# Reading an antibody interface with a tRNA methyltransferase

The target was a Bacillaceae tRNA methyltransferase, or possibly one domain of it: MKLIQNMVNYKVNIITGAELFKYARQFNVKISREDAEKIADYVRGKQLDIFDDEARSKALKDIAKITSPLTAKEINRVFVLLAK

The starting binder was an antibody Fv: VH: QVQLVQSGAEVKKPGASVKVSCKASGYNFNYHKIHWVRQAPGQGLEWMGRILALLGLTKYAPRLQDRVTMTRDTSTSTVYMELSSLRSEDTAVYYCARDGPNGETGLAYWGQGTTVTVSS VL: DVVMTQSPLSLPVTLGQPASISCKSSQSVENIFGRNLLNWFQQRPGQSPRRLIYEASNRDSGVPDRFSGSGSGTDFTLKISRVEAEDVGVYYCMQSKSSPYTFGQGTRLEIK

Backbone model:
Amino acid sequence: MKLIQNMVNYKVNIITGAELFKYARQFNVKISREDAEKIADYVRGKQLDIFDDEARSKALKDIAKITSPLTAKEINRVFVLLAK
Amino acid sequence: QVQLVQSGAEVKKPGASVKVSCKASGYNFNYHKIHWVRQAPGQGLEWMGRILALLGLTKYAPRLQDRVTMTRDTSTSTVYMELSSLRSEDTAVYYCARDGPNGETGLAYWGQGTTVTVSS
Amino acid sequence: DVVMTQSPLSLPVTLGQPASISCKSSQSVENIFGRNLLNWFQQRPGQSPRRLIYEASNRDSGVPDRFSGSGSGTDFTLKISRVEAEDVGVYYCMQSKSSPYTFGQGTRLEIK
């Protein structure tokens, strides 16, 4: 399933805050518009591989710092859905 | 209530393939993963892999990745597991199982199991 | 792969007495939020596995309160406070932190 994984990673690495907030609402992931913008700014250009456990864990720790532990827990629901 | 209903028992010869189905009901099929776990006679449990229904995203156990394929049909809420190049050691009961709610990663609900017998 | 080691592998118990099963993992199964991604299953003779405990200590719905889980990191325990006849079967721990998910070898609980 390498092709689909690459497409997901690509989308994550170019996602805008507006898109992230929109998808969060769609999947009932409770984050604010402000936090969505911070997360999008964080992930952009980092070439994050959400399917790599170590990279994902580091990203979640960083997201907790730039937003909150609660927001990181909400984002983790999406990461777990896709990657675990 | 969550239900996972599997296809019936199979008898196969070595070198053949088997495809087992798991029909899901009672939850939003797209937002959960179905895992496959097998158990050889008198043995423990072995995780084979899982599929996310929404995107068809799979992850397979490294020991089986060259022989296992998991697919889904969202119109029937059914997951399929295909194991190719069967050997006698693939004789087992094959279970499907669904992950937990709200991102919980364990195996909360189980199918009834499908016996696959590989013999010459 | 994370190796899960159960002890004992065979556990004869007198009805009404407590039982305890150990599960040790070769790596921590704790995630960054402090949750231990450790599960316990019961498999009665001729049946599918049934989950008893998730995240080390949470009972699944419908599981009697005589079952309890504890532990963290790499060391986990399933306890049955008073064994009943219906508890006969094989008990498995499983980690769901890392792919591939891995099970302990199983503990066969029998009534003496």

The site centred on the end of the target sequence, V80 to K84, where both antibody chains made hydrogen bonds. Heavy-chain loops also covered target I4, F27 and F51, while light-chain CDR-L1 lay against the target helices bearing L60, K61, A72, K73 and N76.

All structures and binding outcomes here were computer predictions, not measurements. Numbering runs sequentially along each chain and follows no antibody scheme.

## Around the target's C-terminus

The first variant changed heavy-chain T to D at position 105, where threonine had only grazed target V80 and K84. It was predicted to be a far stronger binder than the start and became the current lead. The aspartate formed a salt bridge with target K84, and this charge pairing probably helped. Contacts also shifted elsewhere, including a new salt bridge between heavy-chain K59 and target D53.

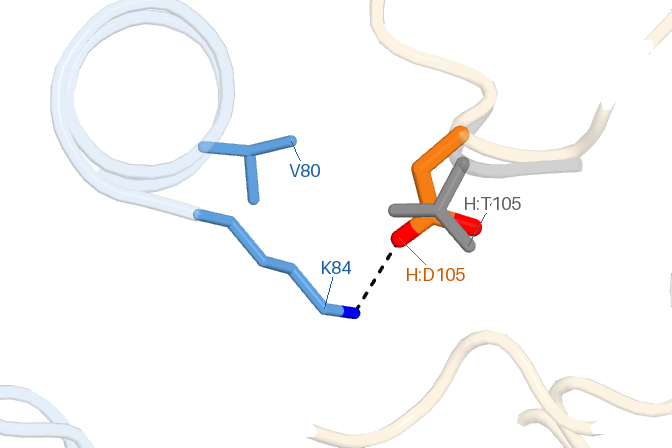
Heavy-chain T to D at position 105 beside target V80 and K84, with the old side chain gray, the new one orange and target residues blue. Dashes in these pictures mark polar contacts in a single prediction; a bond that most other predictions lack is treated as absent in the text.

The next variant combined heavy-chain L to F at position 52 with light-chain S to G at position 96. The leucine had rested on target L81 and L82, and the serine's backbone had hydrogen-bonded to target K84. With both introduced, the predicted verdict was severe impairment. No reliable bound arrangement emerged, so contacts could not explain the loss.

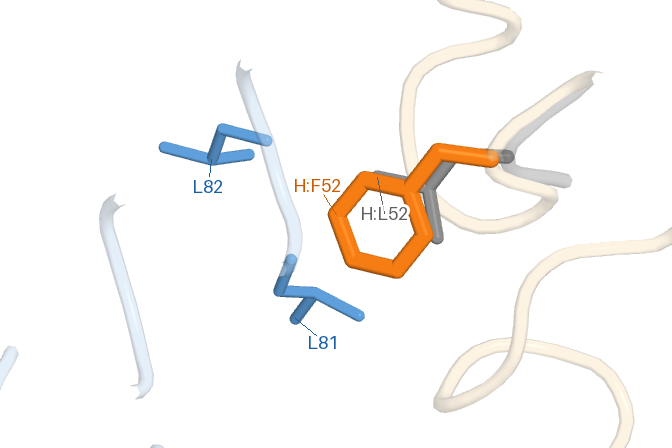
Heavy-chain L to F at position 52, laid onto the earlier design's pose, with target L81 and L82.

Heavy-chain H to F at position 32 came with heavy-chain K to R at position 33. The histidine had brushed target L81, and the lysine had hydrogen-bonded to the backbone of target V80 and L81. Predicted binding strength was higher than for the current lead, and both substitutions were carried forward. The phenylalanine remained peripheral, while the arginine bonded to the target backbone at V80 and K84 and packed against L81. Its branched tip may suit several carbonyls at once, although neither substitution was tested alone.

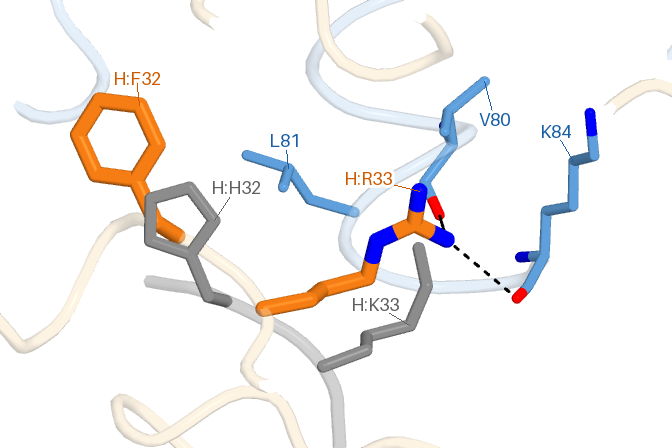
Heavy-chain K to R at position 33 and H to F at position 32, with target V80, L81 and K84.

## CDR-H1 and the light-chain loops

Heavy-chain Y to N at position 31 was paired with light-chain F to Q at position 33. The tyrosine had covered target Q26 and F27, and the phenylalanine target A72, K73 and N76. One would expect this variant to bind far more weakly than the current lead. Asparagine kept only target F27, and glutamine only target N76. A new hydrogen bond to the latter apparently could not make up for two broad aromatic surfaces.

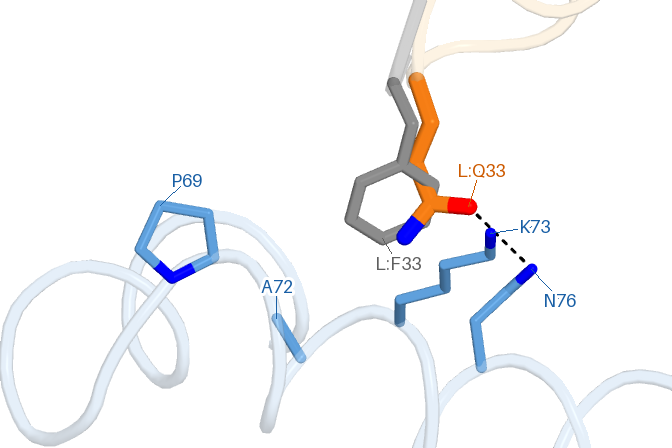
Light-chain F to Q at position 33, with target P69, A72, K73 and N76.

Heavy-chain F to G at position 32 accompanied light-chain S to H at position 98. The old residues had skimmed target L81 and K84, respectively. This variant was a weaker predicted binder than the current lead. Histidine stayed marginal, glycine made no lasting contact, and heavy-chain R50 lost its bond to the target L81 backbone. Glycine may have loosened its loop, but the two effects could not be separated.

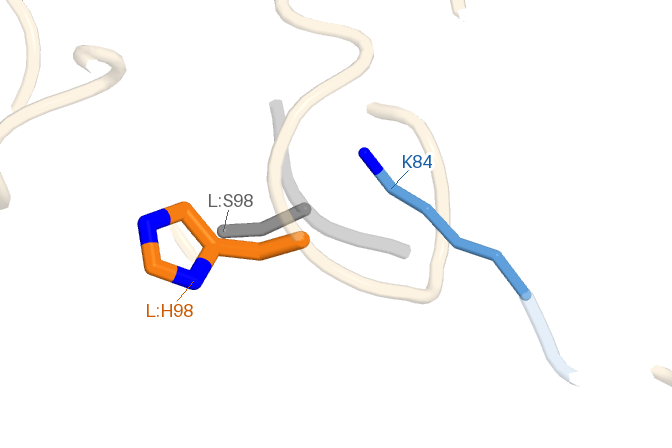
Light-chain S to H at position 98, with target K84.

## CDR-H2, the CDR3 loops and their neighbours

Heavy-chain K to F at position 59 replaced a lysine in faint contact with target A83 and K84. The computed verdict for binding was impairment. The ring packed against target F51 and A83, so the added contacts did not explain the result.

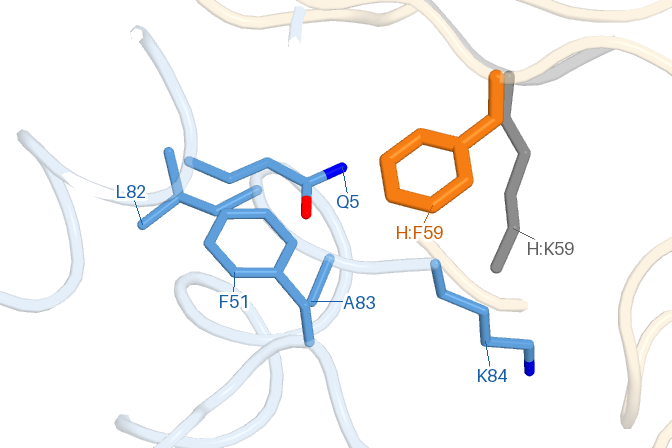
Heavy-chain K to F at position 59, with target Q5, F51, L82, A83 and K84.

Heavy-chain P to W at position 101 replaced a proline that scarcely reached target R77. Modelled binding strength was lower than for the current lead. Tryptophan lay against target N28 and R77, and its backbone bonded to the latter, but heavy-chain R50 lost its bond to target L81. The added bulk, or the loss of proline's rigidity, may have disturbed the fit.

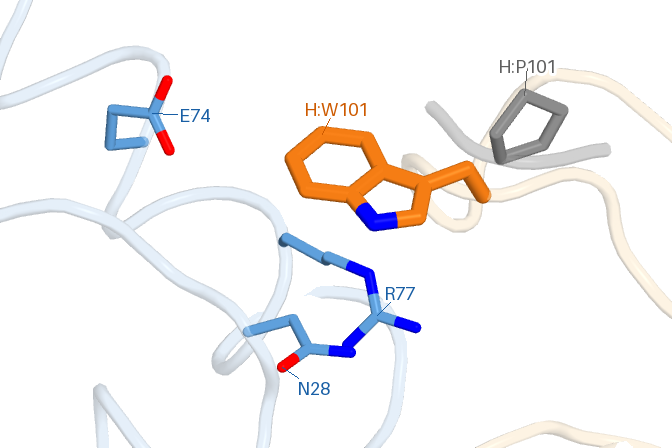
Heavy-chain P to W at position 101, with target N28, E74 and R77.

Light-chain S to T at position 98 altered a residue at the fringe of target K84. One would expect this variant to bind about as tightly as the current lead, which was retained. Threonine was equally peripheral, so its extra methyl group presumably had little to engage.

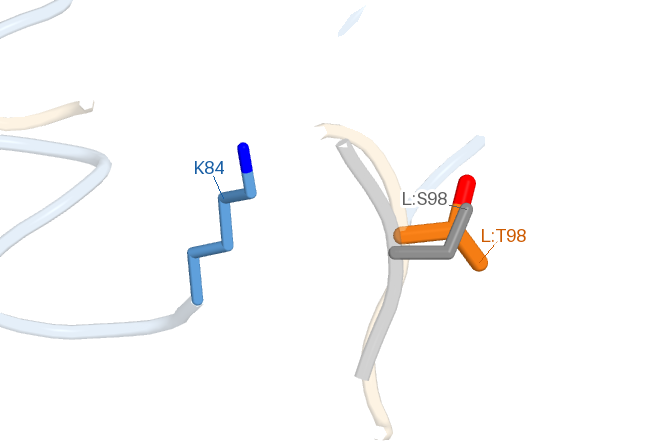
Light-chain S to T at position 98, with target K84.

Heavy-chain L to I at position 52 reshaped the side chain lying on target L81 and L82. The result was a far weaker predicted binder than the current lead. Isoleucine kept both contacts and added target A83. However, heavy-chain R33 lost its bond to target V80 and its packing on target L81, and heavy-chain R50 lost its bond to that leucine's backbone. Branching closer to the main chain may have upset this neighbouring network.

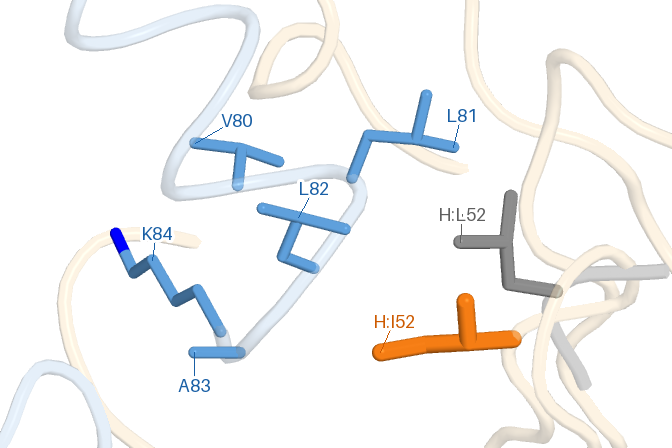
Heavy-chain L to I at position 52, with target V80 through K84.

Light-chain K to Q at position 97 changed a residue whose backbone bonded to target K84. The predicted verdict was essentially no change, and the current lead stayed. Glutamine kept the bond, plausibly because it did not depend on the side chain.

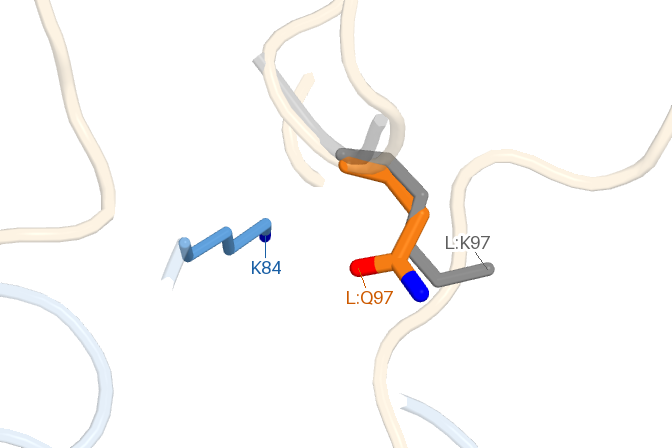
Light-chain K to Q at position 97, with target K84.

Two heavy-chain substitutions followed, Y to L at position 31 and P to E at position 101. Tyrosine had lain across target Q26 and F27, and proline had grazed target R77. Computed binding strength fell below that of the current lead. Leucine held only target F27, glutamate found no stable partner, and the bond from heavy-chain R50 to target L81 disappeared. Reduced packing or a more flexible CDR-H3 could have contributed.

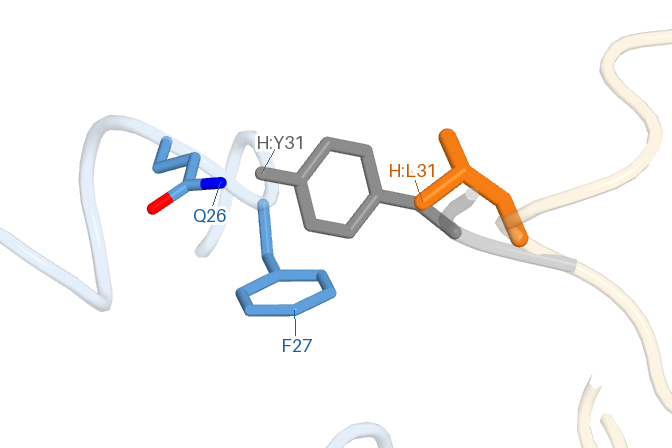
Heavy-chain Y to L at position 31, with target Q26 and F27.

## The surfaces around target K73 and F27

Light-chain R to D at position 35 reversed a charge. The arginine had no persistent contact in the current lead, though it had been near target K73 in the starting design. One would expect this variant to bind more tightly, and it became the current lead. Aspartate formed a salt bridge with target K73, so the likely benefit was attraction in place of possible repulsion.

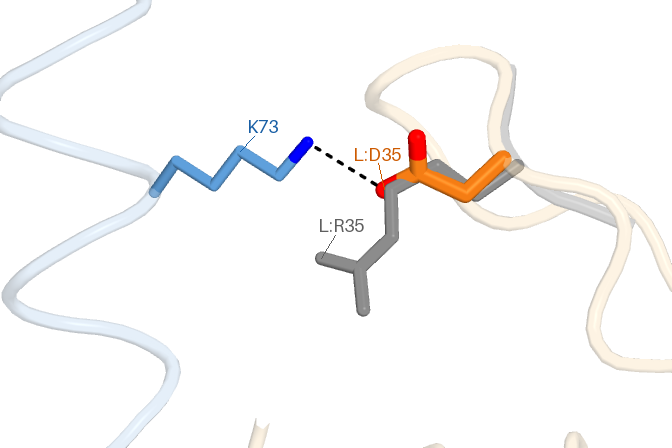
Light-chain R to D at position 35, with target K73.

Heavy-chain L to F at position 52 was then tried alone, at the contact with target L81 and L82. It gave a predicted binder comparable to the current lead and was not adopted. The ring kept both contacts and reached target F27, while heavy-chain Y31 lost target Q26, perhaps an even trade. This cast suspicion on light-chain G96 in the earlier pair, although the background had since changed.

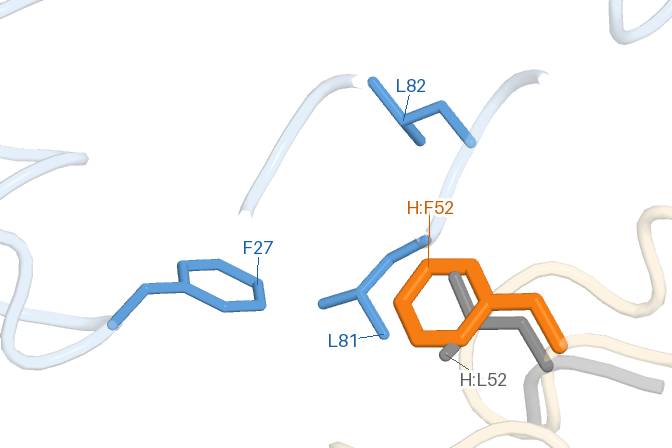
Heavy-chain L to F at position 52, with target F27, L81 and L82.

Light-chain F to W at position 33 enlarged the ring lying on target A72, K73 and N76. The modelled verdict was no appreciable change, so phenylalanine stayed. Tryptophan additionally reached target L60 and P69 and bonded to the P69 backbone. There seemed to be room for a larger ring, but no net benefit from it.

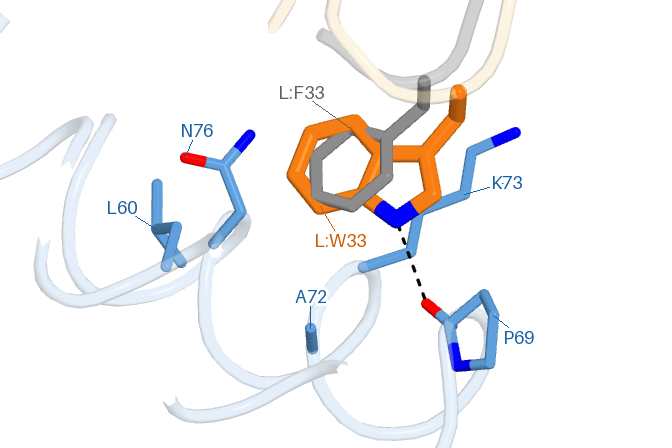
Light-chain F to W at position 33, with target L60, P69, A72, K73 and N76.

Heavy-chain Y to L at position 31 was next combined with heavy-chain R to K at position 33. Tyrosine had covered target Q26 and F27, while arginine had bonded to the target backbone at V80 and K84 and packed against V80 and L81. Predicted binding strength was lower than for the current lead. Lysine kept both bonds but lost packing on target V80, and leucine again missed target Q26. Either loss might have mattered.

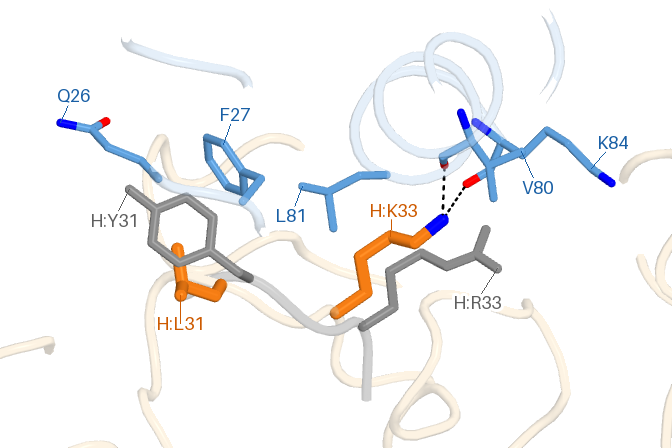
Heavy-chain R to K at position 33 and Y to L at position 31, with target Q26, F27, V80, L81 and K84.

## From CDR-L1 to the CDR3 loops

Light-chain I to L at position 32 modified the contact with target L60 and K61. One would expect binding about as tight as for the current lead, which was kept. Leucine preserved both contacts and added target S57, suggesting that this patch accepted either shape.

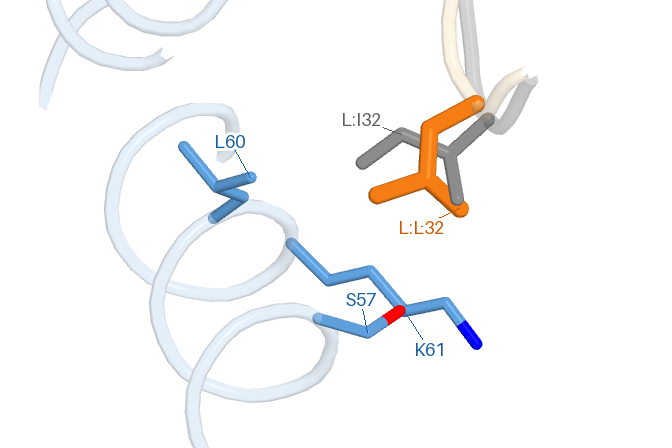
Light-chain I to L at position 32, with target S57, L60 and K61.

Light-chain F to Y at position 33 came with light-chain S to R at position 96. Phenylalanine had rested on target A72, K73 and N76, and serine's backbone had bonded to target K84. The variant was a weaker predicted binder than the current lead. Tyrosine lost target A72, arginine made no sustained contact, and heavy-chain L52 came away from target L81 and L82. Despite new hydrogen bonds elsewhere, the larger residues may have shifted the antibody off its hydrophobic contacts.

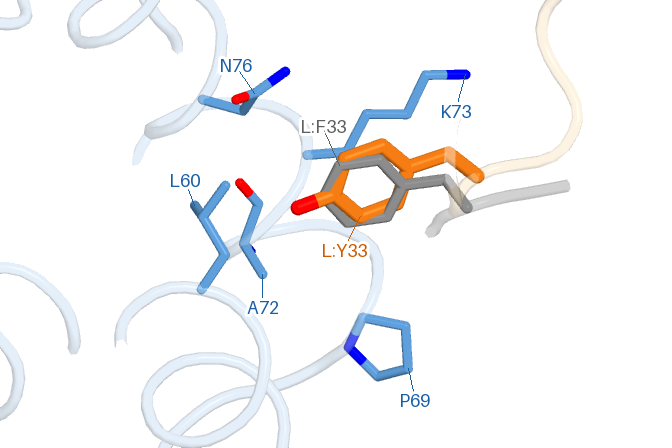
Light-chain F to Y at position 33, with target L60, P69, A72, K73 and N76.

Heavy-chain E to L at position 104 was paired with light-chain S to W at position 96. Glutamate had hydrogen-bonded to target N76, packed against target V80 and formed a salt bridge with target K84, also the partner of serine's backbone. With both introduced, the predicted verdict was impairment. Leucine lay against target R77 and V80, while tryptophan only brushed target K84. The lost polar contacts probably outweighed the new packing.

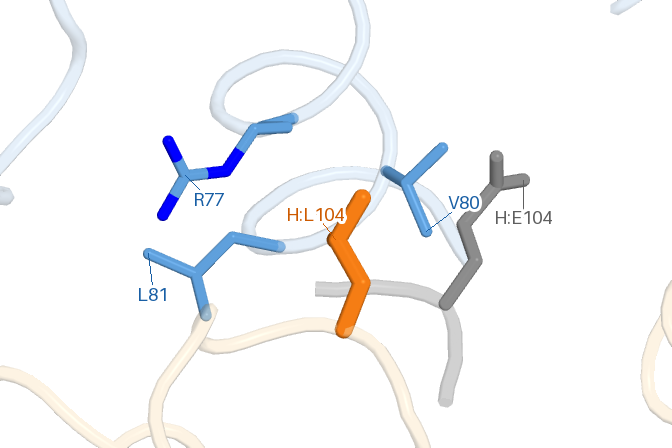
Heavy-chain E to L at position 104, with the old binder laid onto the new pose beside target R77, V80 and L81.

## The interface as a whole

The best design carried heavy-chain F32, R33 and D105 with light-chain D35, and was predicted to bind far more strongly than the start.

Its sequence was: VH: QVQLVQSGAEVKKPGASVKVSCKASGYNFNYFRIHWVRQAPGQGLEWMGRILALLGLTKYAPRLQDRVTMTRDTSTSTVYMELSSLRSEDTAVYYCARDGPNGEDGLAYWGQGTTVTVSS VL: DVVMTQSPLSLPVTLGQPASISCKSSQSVENIFGDNLLNWFQQRPGQSPRRLIYEASNRDSGVPDRFSGSGSGTDFTLKISRVEAEDVGVYYCMQSKSSPYTFGQGTRLEIK

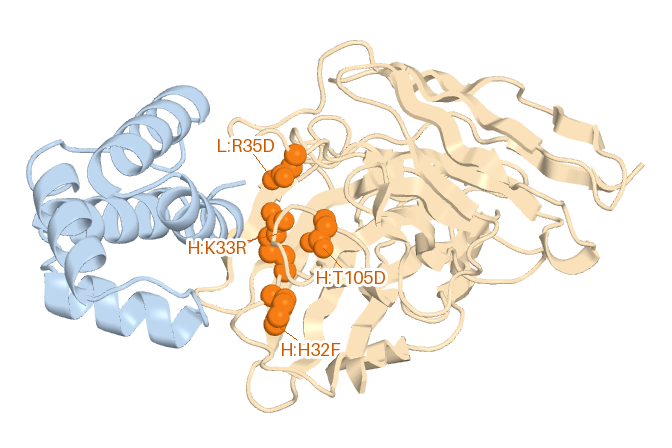
The whole final complex, with the target pale blue, the binder pale orange and side chains that differ from the start as orange spheres.

The predictions favored acidic side chains near the target's lysines: light-chain D35 for K73, and heavy-chain E104 and D105 around K84. Heavy-chain D105 made that salt bridge when introduced, whereas E104 held it in the final model. The target backbone from V80 to K84 called for hydrogen-bond donors, supplied by heavy-chain R33, R50 and K59, while the backbones of light-chain S96 and K97 also engaged target K84.

Around this polar centre, the predictions favored aromatic packing from heavy-chain Y31 and from F or W at light-chain position 33. They accepted L or F at heavy-chain position 52, and I or L at light-chain position 32.

They argued against heavy-chain I52, F59 and W101. Every replacement of heavy-chain Y31 or E104, or of light-chain S96, also accompanied weaker predicted binding, though always alongside another substitution. Extra bulk repeatedly added contacts without improving predicted binding, so the favored approach was to match the target's charges while preserving the hydrogen bonds around its C-terminus.